# Interface variants of an antibody Fv against 5-hydroxyisourate hydrolase

The starting design was an antibody Fv that lay across a set of strands and adjoining loops of 5-hydroxyisourate hydrolase. All structures and binding outcomes were computed predictions, not measurements.

Target sequence: MSRLATVSTHVLDVATGKPAAGVRVTLGTRTLETDEQGRIADLSDGGINPGSYRLLFEVGAYFGTTPHLFDTIALELRLDEGRHYHVPLLLAPYSCSTYRGT

Starting design: VH: QVQLVQSGAEVKKPGASVKVSCKAFGYTFTKASIHWVRQAPGQGLEWVGWIYPKEGSTRYAQKFQGRVTMTRDTSISTAYMELSRLRSDDTAVYYCARAGYSTESYALDYWGQGTMVTVSS VL: DIQMTQSPSSVSASVGDRVTIACQASQSVKKWLNWYQQRPGKAPQLLIYKASTLESGVPSRFSGSGSGTDFTLTINSLQPEDFATYYCQQDYGLSFTFGGGTKLEIK

Structure prediction before any mutation:
Amino acid sequence: MSRLATVSTHVLDVATGKPAAGVRVTLGTRTLETDEQGRIADLSDGGINPGSYRLLFEVGAYFGTTPHLFDTIALELRLDEGRHYHVPLLLAPYSCSTYRGT
Amino acid sequence: QVQLVQSGAEVKKPGASVKVSCKAFGYTFTKASIHWVRQAPGQGLEWVGWIYPKEGSTRYAQKFQGRVTMTRDTSISTAYMELSRLRSDDTAVYYCARAGYSTESYALDYWGQGTMVTVSS
Amino acid sequence: DIQMTQSPSSVSASVGDRVTIACQASQSVKKWLNWYQQRPGKAPQLLIYKASTLESGVPSRFSGSGSGTDFTLTINSLQPEDFATYYCQQDYGLSFTFGGGTKLEIK
Repeated sequence: MSRLATVSTHVLDVATGKPAAGVRVTLGTRTLETDEQGRIADLSDGGINPGSYRLLFEVGAYFGTTPHLFDTIALELRLDEGRHYHVPLLLAPYSCSTYRGT
Repeated sequence: QVQLVQSGAEVKKPGASVKVSCKAFGYTFTKASIHWVRQAPGQGLEWVGWIYPKEGSTRYAQKFQGRVTMTRDTSISTAYMELSRLRSDDTAVYYCARAGYSTESYALDYWGQGTMVTVSS
Repeated sequence: DIQMTQSPSSVSASVGDRVTIACQASQSVKKWLNWYQQRPGKAPQLLIYKASTLESGVPSRFSGSGSGTDFTLTINSLQPEDFATYYCQQDYGLSFTFGGGTKLEIK
């Protein structure tokens, strides 16, 4: 039984209804970009030890010159052993939502 | 044992570039970040940036953006920091350090011995 | 960037004393604060991470406390090997920043 936790995300631009591609997302000191579907399948490099981690979305760079409130959205996650955490971000210039998905 | 071994001291003139190496031993090089931290003589610690060796993603302190490039060669477990357009206030000891291997912490748990870079006219 | 301010910049103390070093962040870093010890001529060494967790092999006379913006390193019953410079460092933000350091000198 694996003791490691795994993490994925999906960023959806709810103002346009499209996936948010090219968003830089950092888990710890590993930064990846969302693909053309707005996804990162594995932020955890195959698995990380259980514990507390920060997941950072650099959304200011994504919006560029479009007026926006958020530059970086940070989530503190508590990851339990043997669990997969899909953590989507529903993103607009002045609003965001996140939750644990499937 | 975990060990980070850095290249030797460098003396450079203003305007030149320097490339410092950091070879990792005793752990899986691609599973942790390497940070670069410098210390000017008699001064405190200054974070320069990090690289995650697996894919080579980097982050640099704003002060160094445009002058620093961090790379790695995973086949020899070695990270590199190159600093260009050197000036006298870049004179410092440059350390590499590891973070994020097997803990939830991103503290710098193992440090190299440091590389003195002297920039003088 | 998140600015880290340490105080005092230096402190003189005797073997056996209790010493407290403060670190203040310009904005909350929650618990994401680390402490390092640097002896003269040596690389820094990790003492404490996540504000209060001792790194393996660190003597129990070292302790850390705080959260948010205000943090403290305490050294109980100073030993001769504890005379060094101490740095706090946040790893909460995208850039990691150090405090200016506190030099602990023998009185």

Numbering is sequential along each chain. Binder residues are marked VH or VL, and unmarked residues belong to the target.

CDR-H1 and CDR-H2 met Thr29, Arg30 and Asp45, while CDR-H3 followed the stretch from Asn49 to Tyr53. VL covered the strand residues Arg54, Leu56, Glu58 and Glu76. Each variant was made from and compared with the parent sequence, the best design up to that point.

## 1. VH Tyr106Phe and VL Leu94Lys

VH Tyr106 in CDR-H3 lay against Gly28, Thr29 and Tyr53, and VL Leu94 in CDR-L3 against Leu56 and Glu58. With phenylalanine and lysine in their places, predicted binding went down. No reliable pose emerged. Losing a hydroxyl or placing a charge beside hydrophobic Leu56 could have been responsible.

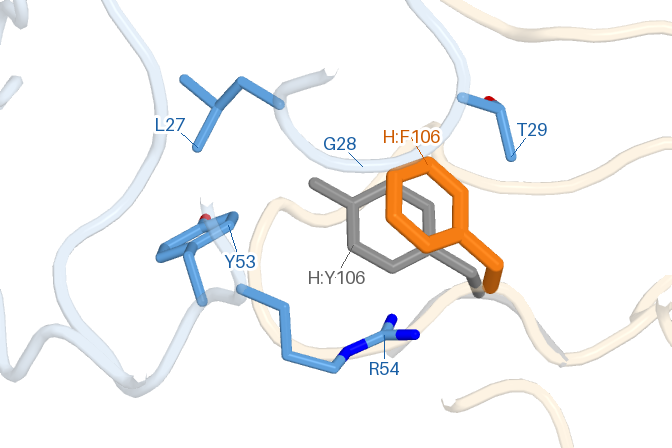
VH Tyr106Phe laid onto the parent pose, with the old side chain gray, the new one orange, and target Leu27, Gly28, Thr29, Tyr53 and Arg54 blue. In every panel, a dashed line is a polar contact in that particular model; a bond that most other predictions lack is treated as absent in the text.

## 2. VH Glu55Asp and VH Arg59His

In CDR-H2, VH Glu55 formed a salt bridge with Arg30, while VH Arg59 paired with Glu58 and hydrogen-bonded to Thr26. The predicted consequence for complex formation was a loss. The variant could not be placed with confidence, but both replacements were shorter and may have fallen short of their charged partners.

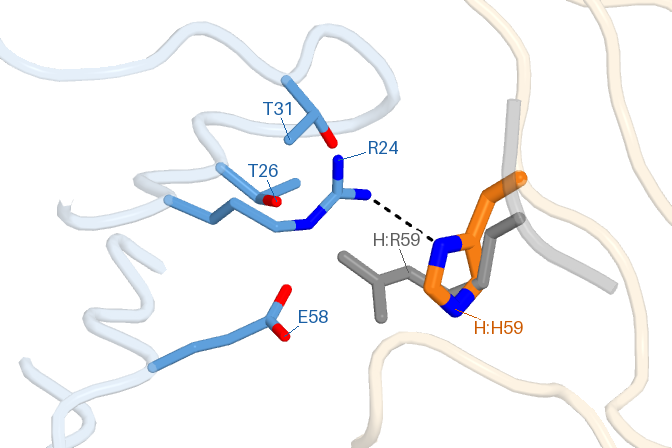
VH Arg59His with Arg24, Thr26, Thr31 and Glu58.

## 3. VH Ser102Glu

VH Ser102 in CDR-H3 hydrogen-bonded through its backbone to Asn49. Relative to the parent sequence, the variant was predicted to bind better, and the edit was carried forward. Glutamate kept that bond, and VL Leu94 gained contact with Thr26. The new side chain made no contact that explained the gain.

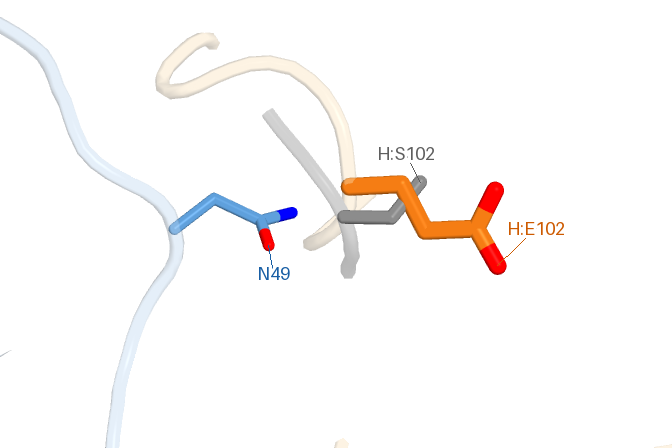
VH Ser102Glu beside Asn49.

## 4. VH Trp50Tyr and VH Tyr106Thr

VH Trp50 in CDR-H2 rested on Thr29 and Arg30, and VH Tyr106 on Gly28 and Thr29. Of the two designs, the better predicted binder was the variant, and both edits were kept. VH Tyr50 touched only Thr29, VH Thr106 retained both contacts, and VL Leu94 left Thr26. Smaller residues may have fitted this target loop more easily, although neither edit was tested alone.

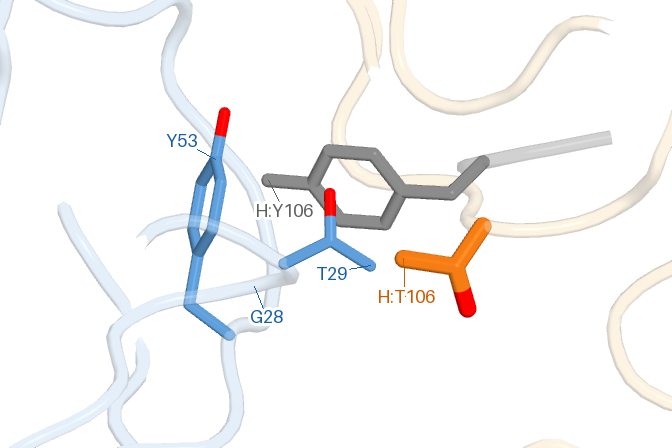
VH Tyr106Thr with Gly28, Thr29 and Tyr53.

## 5. VH Tyr52Lys and VL Phe96Tyr

VH Tyr52 in CDR-H2 lay against Arg30, and VL Phe96 in CDR-L3 against Thr29. The variant was a far weaker predicted binder than the parent sequence. Its pose was uncertain. Lysine may have repelled Arg30, or the added hydroxyl may have crowded Thr29.

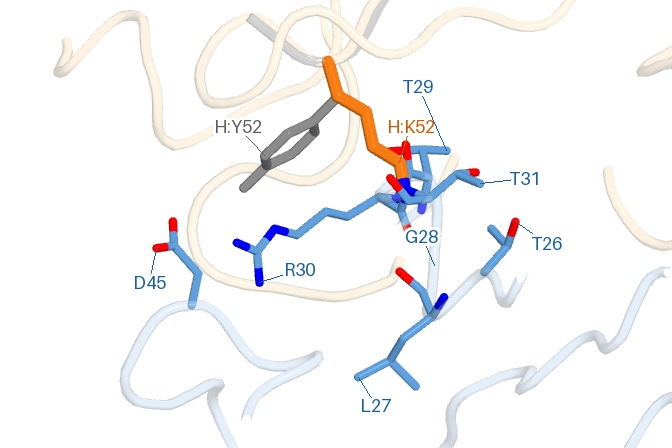
VH Tyr52Lys laid onto the parent pose, with Thr26 through Thr31 and Asp45.

## 6. VL Trp32Leu

VL Trp32 in CDR-L1 covered Ser52, Arg54 and Glu76 and hydrogen-bonded to the last. With leucine, predicted binding moved downward. The new residue only grazed Arg54, and VL Leu94 lost Leu56. Leucine probably lacked both the breadth and the hydrogen-bond donor that this surface favored.

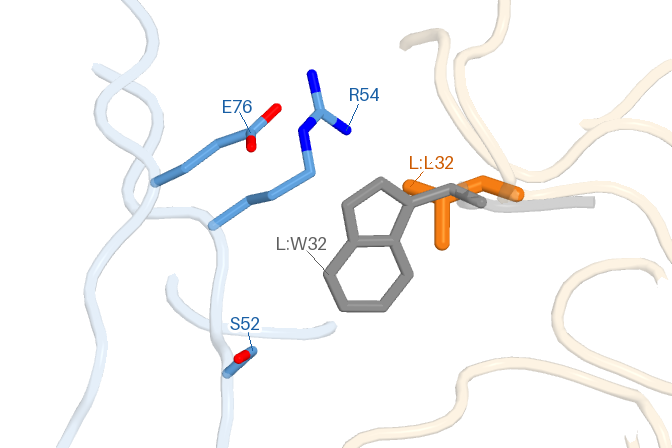
VL Trp32Leu with Ser52, Arg54 and Glu76.

## 7. VH Thr106Tyr and VL Gly93His

VH Thr106 touched Gly28 and Thr29, while VL Gly93 in CDR-L3 just reached Arg54. The computed effect on complex formation was a large loss. The restored tyrosine kept both contacts, histidine found no stable partner, and VH Tyr52 gained Thr29. These contacts did not explain the drop, though added bulk or lost glycine flexibility might have contributed.

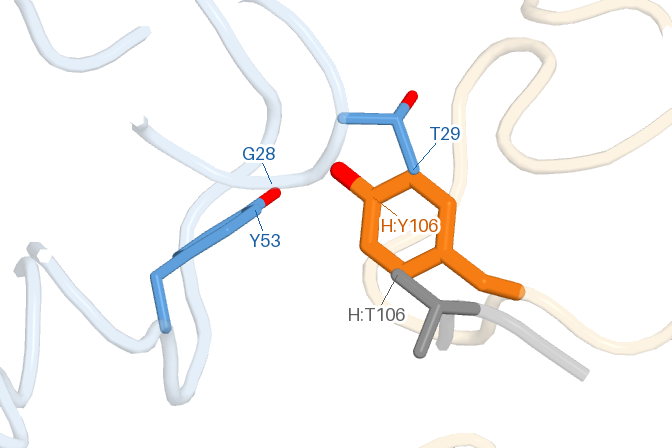
VH Thr106Tyr with Gly28, Thr29 and Tyr53.

## 8. VH Ser33Trp

VH Ser33 in CDR-H1 hydrogen-bonded to Thr29. Relative to the parent sequence, the variant was predicted to bind far worse. No dependable pose was found. Tryptophan removed the bonding hydroxyl and was probably too large for the space beside the loop.

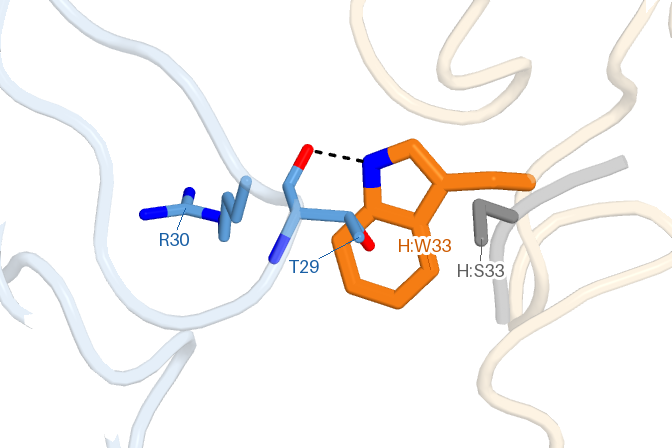
VH Ser33Trp with Thr29 and Arg30.

## 9. VH Tyr50Trp and VH Glu55Leu

VH Tyr50 touched Thr29, while VH Glu55 paired with Arg30 and rested on Leu32. Of the two designs, the parent sequence was by far the better predicted binder. The variant's placement was unresolved. Earlier parents had accommodated VH Trp50, so the missing acid was the likelier cause, though it was not isolated.

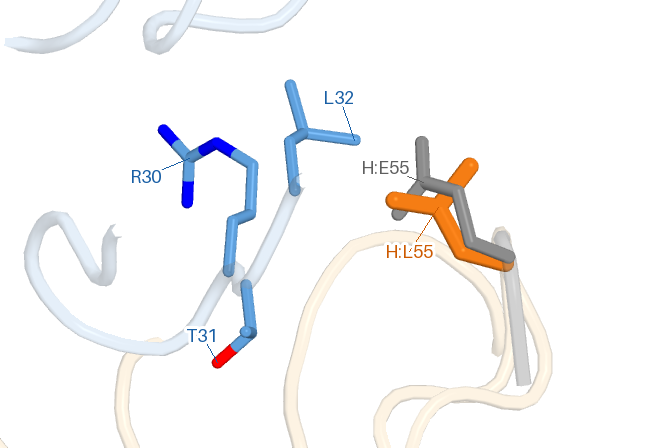
VH Glu55Leu with Arg30, Thr31 and Leu32.

## 10. VH Tyr52Asp and VL Trp32Tyr

VH Tyr52 lay on Arg30, and VL Trp32 spanned Ser52, Arg54 and Glu76. The variant was a much weaker predicted binder than the parent sequence. VH Asp52 added a salt bridge to Arg30 and a hydrogen bond to the Thr31 backbone, but VL Tyr32 held only Arg54 and VL Leu94 lost Leu56. The new polar bonds apparently did not repay the lost aromatic surface.

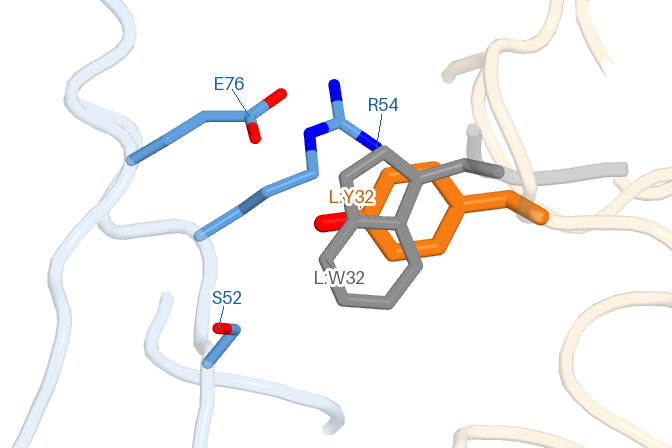
VL Trp32Tyr with Ser52, Arg54 and Glu76.

## 11. VH Tyr52Trp and VL Asp91Gln

VH Tyr52 contacted Arg30, while VL Asp91 in CDR-L3 only brushed Arg54 in this parent. Predicted binding fell sharply. Tryptophan stayed on Arg30, and glutamine made no lasting contact. VH Tyr50 gained a hydrogen bond to Thr31, and VL Phe96 lost Thr29. Either the larger ring or the loss of negative charge near Arg54 could have been costly.

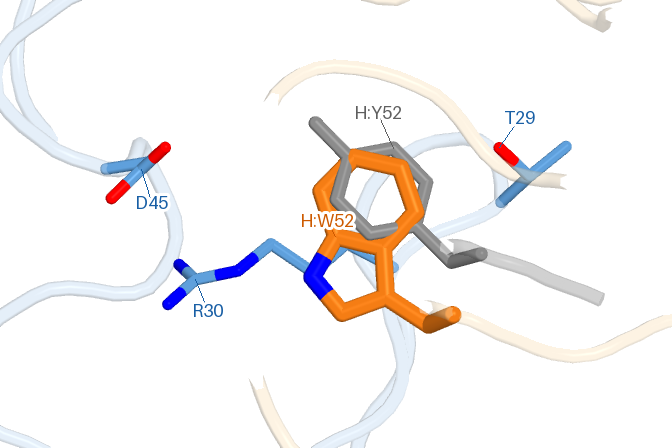
VH Tyr52Trp with Thr29, Arg30 and Asp45.

## 12. VH Tyr50Arg and VH Glu104Asp

VH Tyr50 touched Thr29, and VH Glu104 in CDR-H3 rested on Gly51 and Tyr53. The predicted consequence was a gain in binding, and both edits were carried forward. Both new residues kept those contacts, and VH Asp104 also hydrogen-bonded to the Ser52 backbone. VH Lys31 settled against Asp45 and VL Leu94 against Thr26. Meanwhile, VH Arg59 and VH Glu102 lost their bonds to Thr26 and Asn49, respectively, and VL Phe96 eased off Thr29. The shorter acid may have fitted better, but its share could not be separated from the arginine's.

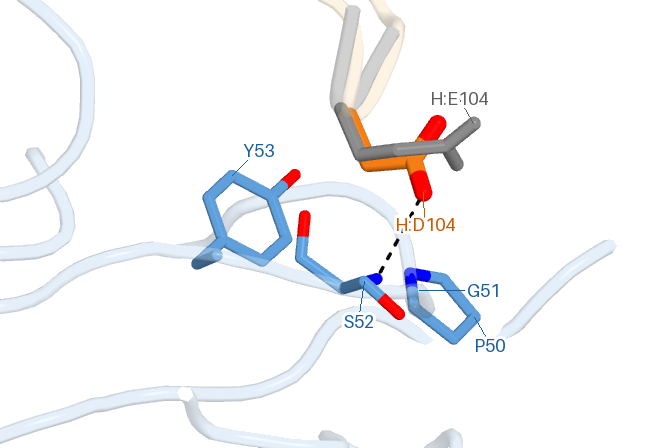
VH Glu104Asp with Pro50, Gly51, Ser52 and Tyr53.

## 13. VH Arg59Lys and VH Asp104His

VH Arg59 paired with Glu58 near the like-charged Arg24, and VH Asp104 bonded to the Ser52 backbone. Relative to the parent sequence, the variant was expected to bind worse. Lysine scarcely reached Glu58, and histidine kept Gly51 and Tyr53 but not the Ser52 bond. These losses probably outweighed the recovered bond between VH Glu102 and Asn49.

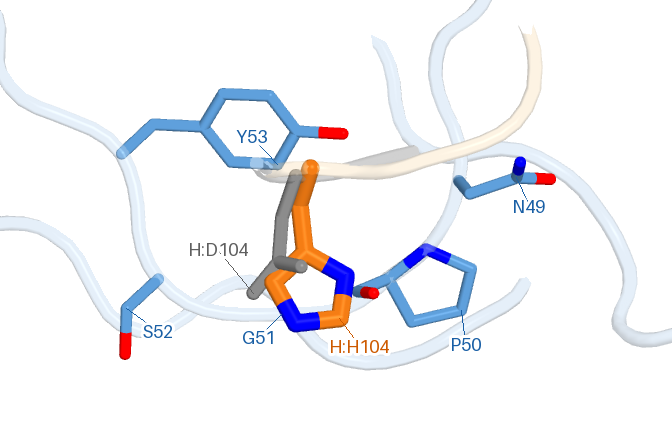
VH Asp104His with Asn49 through Tyr53.

## 14. VH Lys54Arg and VL Phe96Leu

VH Lys54 in CDR-H2 formed a salt bridge with Asp45 close to Arg30, and VL Phe96 lightly touched Thr29. Of the two designs, the better predicted binder was the parent sequence. Arginine kept the bridge, while leucine made no consistent contact. VH Lys31 traded its packing and backbone bond at Asp45 for a bond to the Gly47 backbone, and VH Thr58 lost its bond to Arg24. The cost may therefore have arisen at neighboring positions.

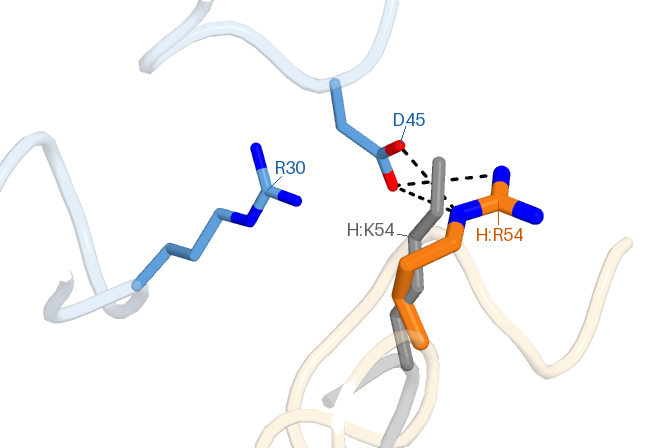
VH Lys54Arg with Arg30 and Asp45.

## 15. VH Asp104Glu and VH Thr106Gln

VH Asp104 engaged Gly51 through Tyr53, and VH Thr106 lay on Gly28 and Thr29. The variant was a weaker predicted binder than the parent sequence. Glutamate kept Ser52 and Tyr53 but lost Gly51, glutamine added a hydrogen bond to Thr29, and VH Glu102 regained Asn49. VH Lys31 lost contacts with Asp45, and VL Trp32 left Tyr53, suggesting that the longer side chains had shifted the wider interface.

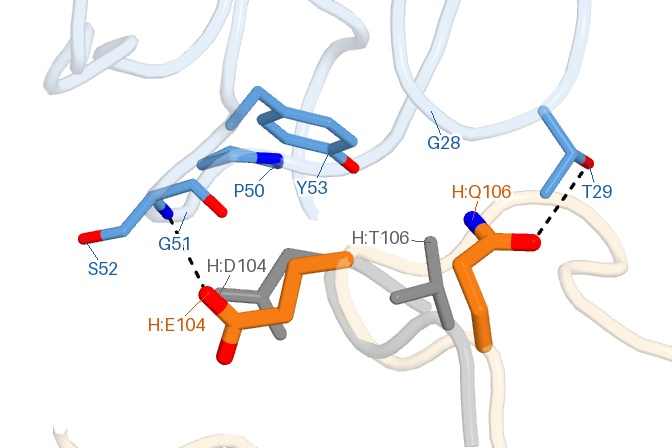
VH Asp104Glu and VH Thr106Gln with Gly28, Thr29 and Pro50 through Tyr53.

## Final design and target preferences

Variant 12 ranked best overall and was predicted to bind far better than the start. It carried VH Trp50Arg, VH Ser102Glu, VH Glu104Asp and VH Tyr106Thr, with VL unchanged, and its interface was modeled with confidence.

Final design: VH: QVQLVQSGAEVKKPGASVKVSCKAFGYTFTKASIHWVRQAPGQGLEWVGRIYPKEGSTRYAQKFQGRVTMTRDTSISTAYMELSRLRSDDTAVYYCARAGYETDSTALDYWGQGTMVTVSS VL: DIQMTQSPSSVSASVGDRVTIACQASQSVKKWLNWYQQRPGKAPQLLIYKASTLESGVPSRFSGSGSGTDFTLTINSLQPEDFATYYCQQDYGLSFTFGGGTKLEIK

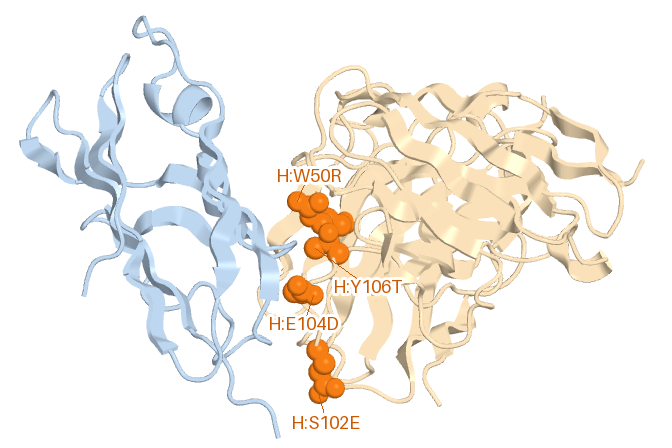
The final complex, with the target pale blue, the binder pale orange and side chains that differ from the start as orange spheres.

Single edits gave the clearest guidance. The predictions favored a small hydrogen-bonding serine at VH 33 beside Thr29, a broad tryptophan at VL 32 over Arg54 and Glu76, and glutamate over serine at VH 102.

Paired edits pointed less directly to VH Tyr52 and VH Glu55 around Arg30, VH Lys54 at Asp45, VH Arg59 at Glu58, and hydrophobic VL Leu94 on Leu56. They also favored VH Arg50 and compact VH Thr106 at Thr29, with the short acid VH Asp104 at the Ser52 backbone. The predictions argued against crowding the Thr29 loop, shortening or neutralizing salt-bridge partners, and trading aromatic coverage for extra polar bonds.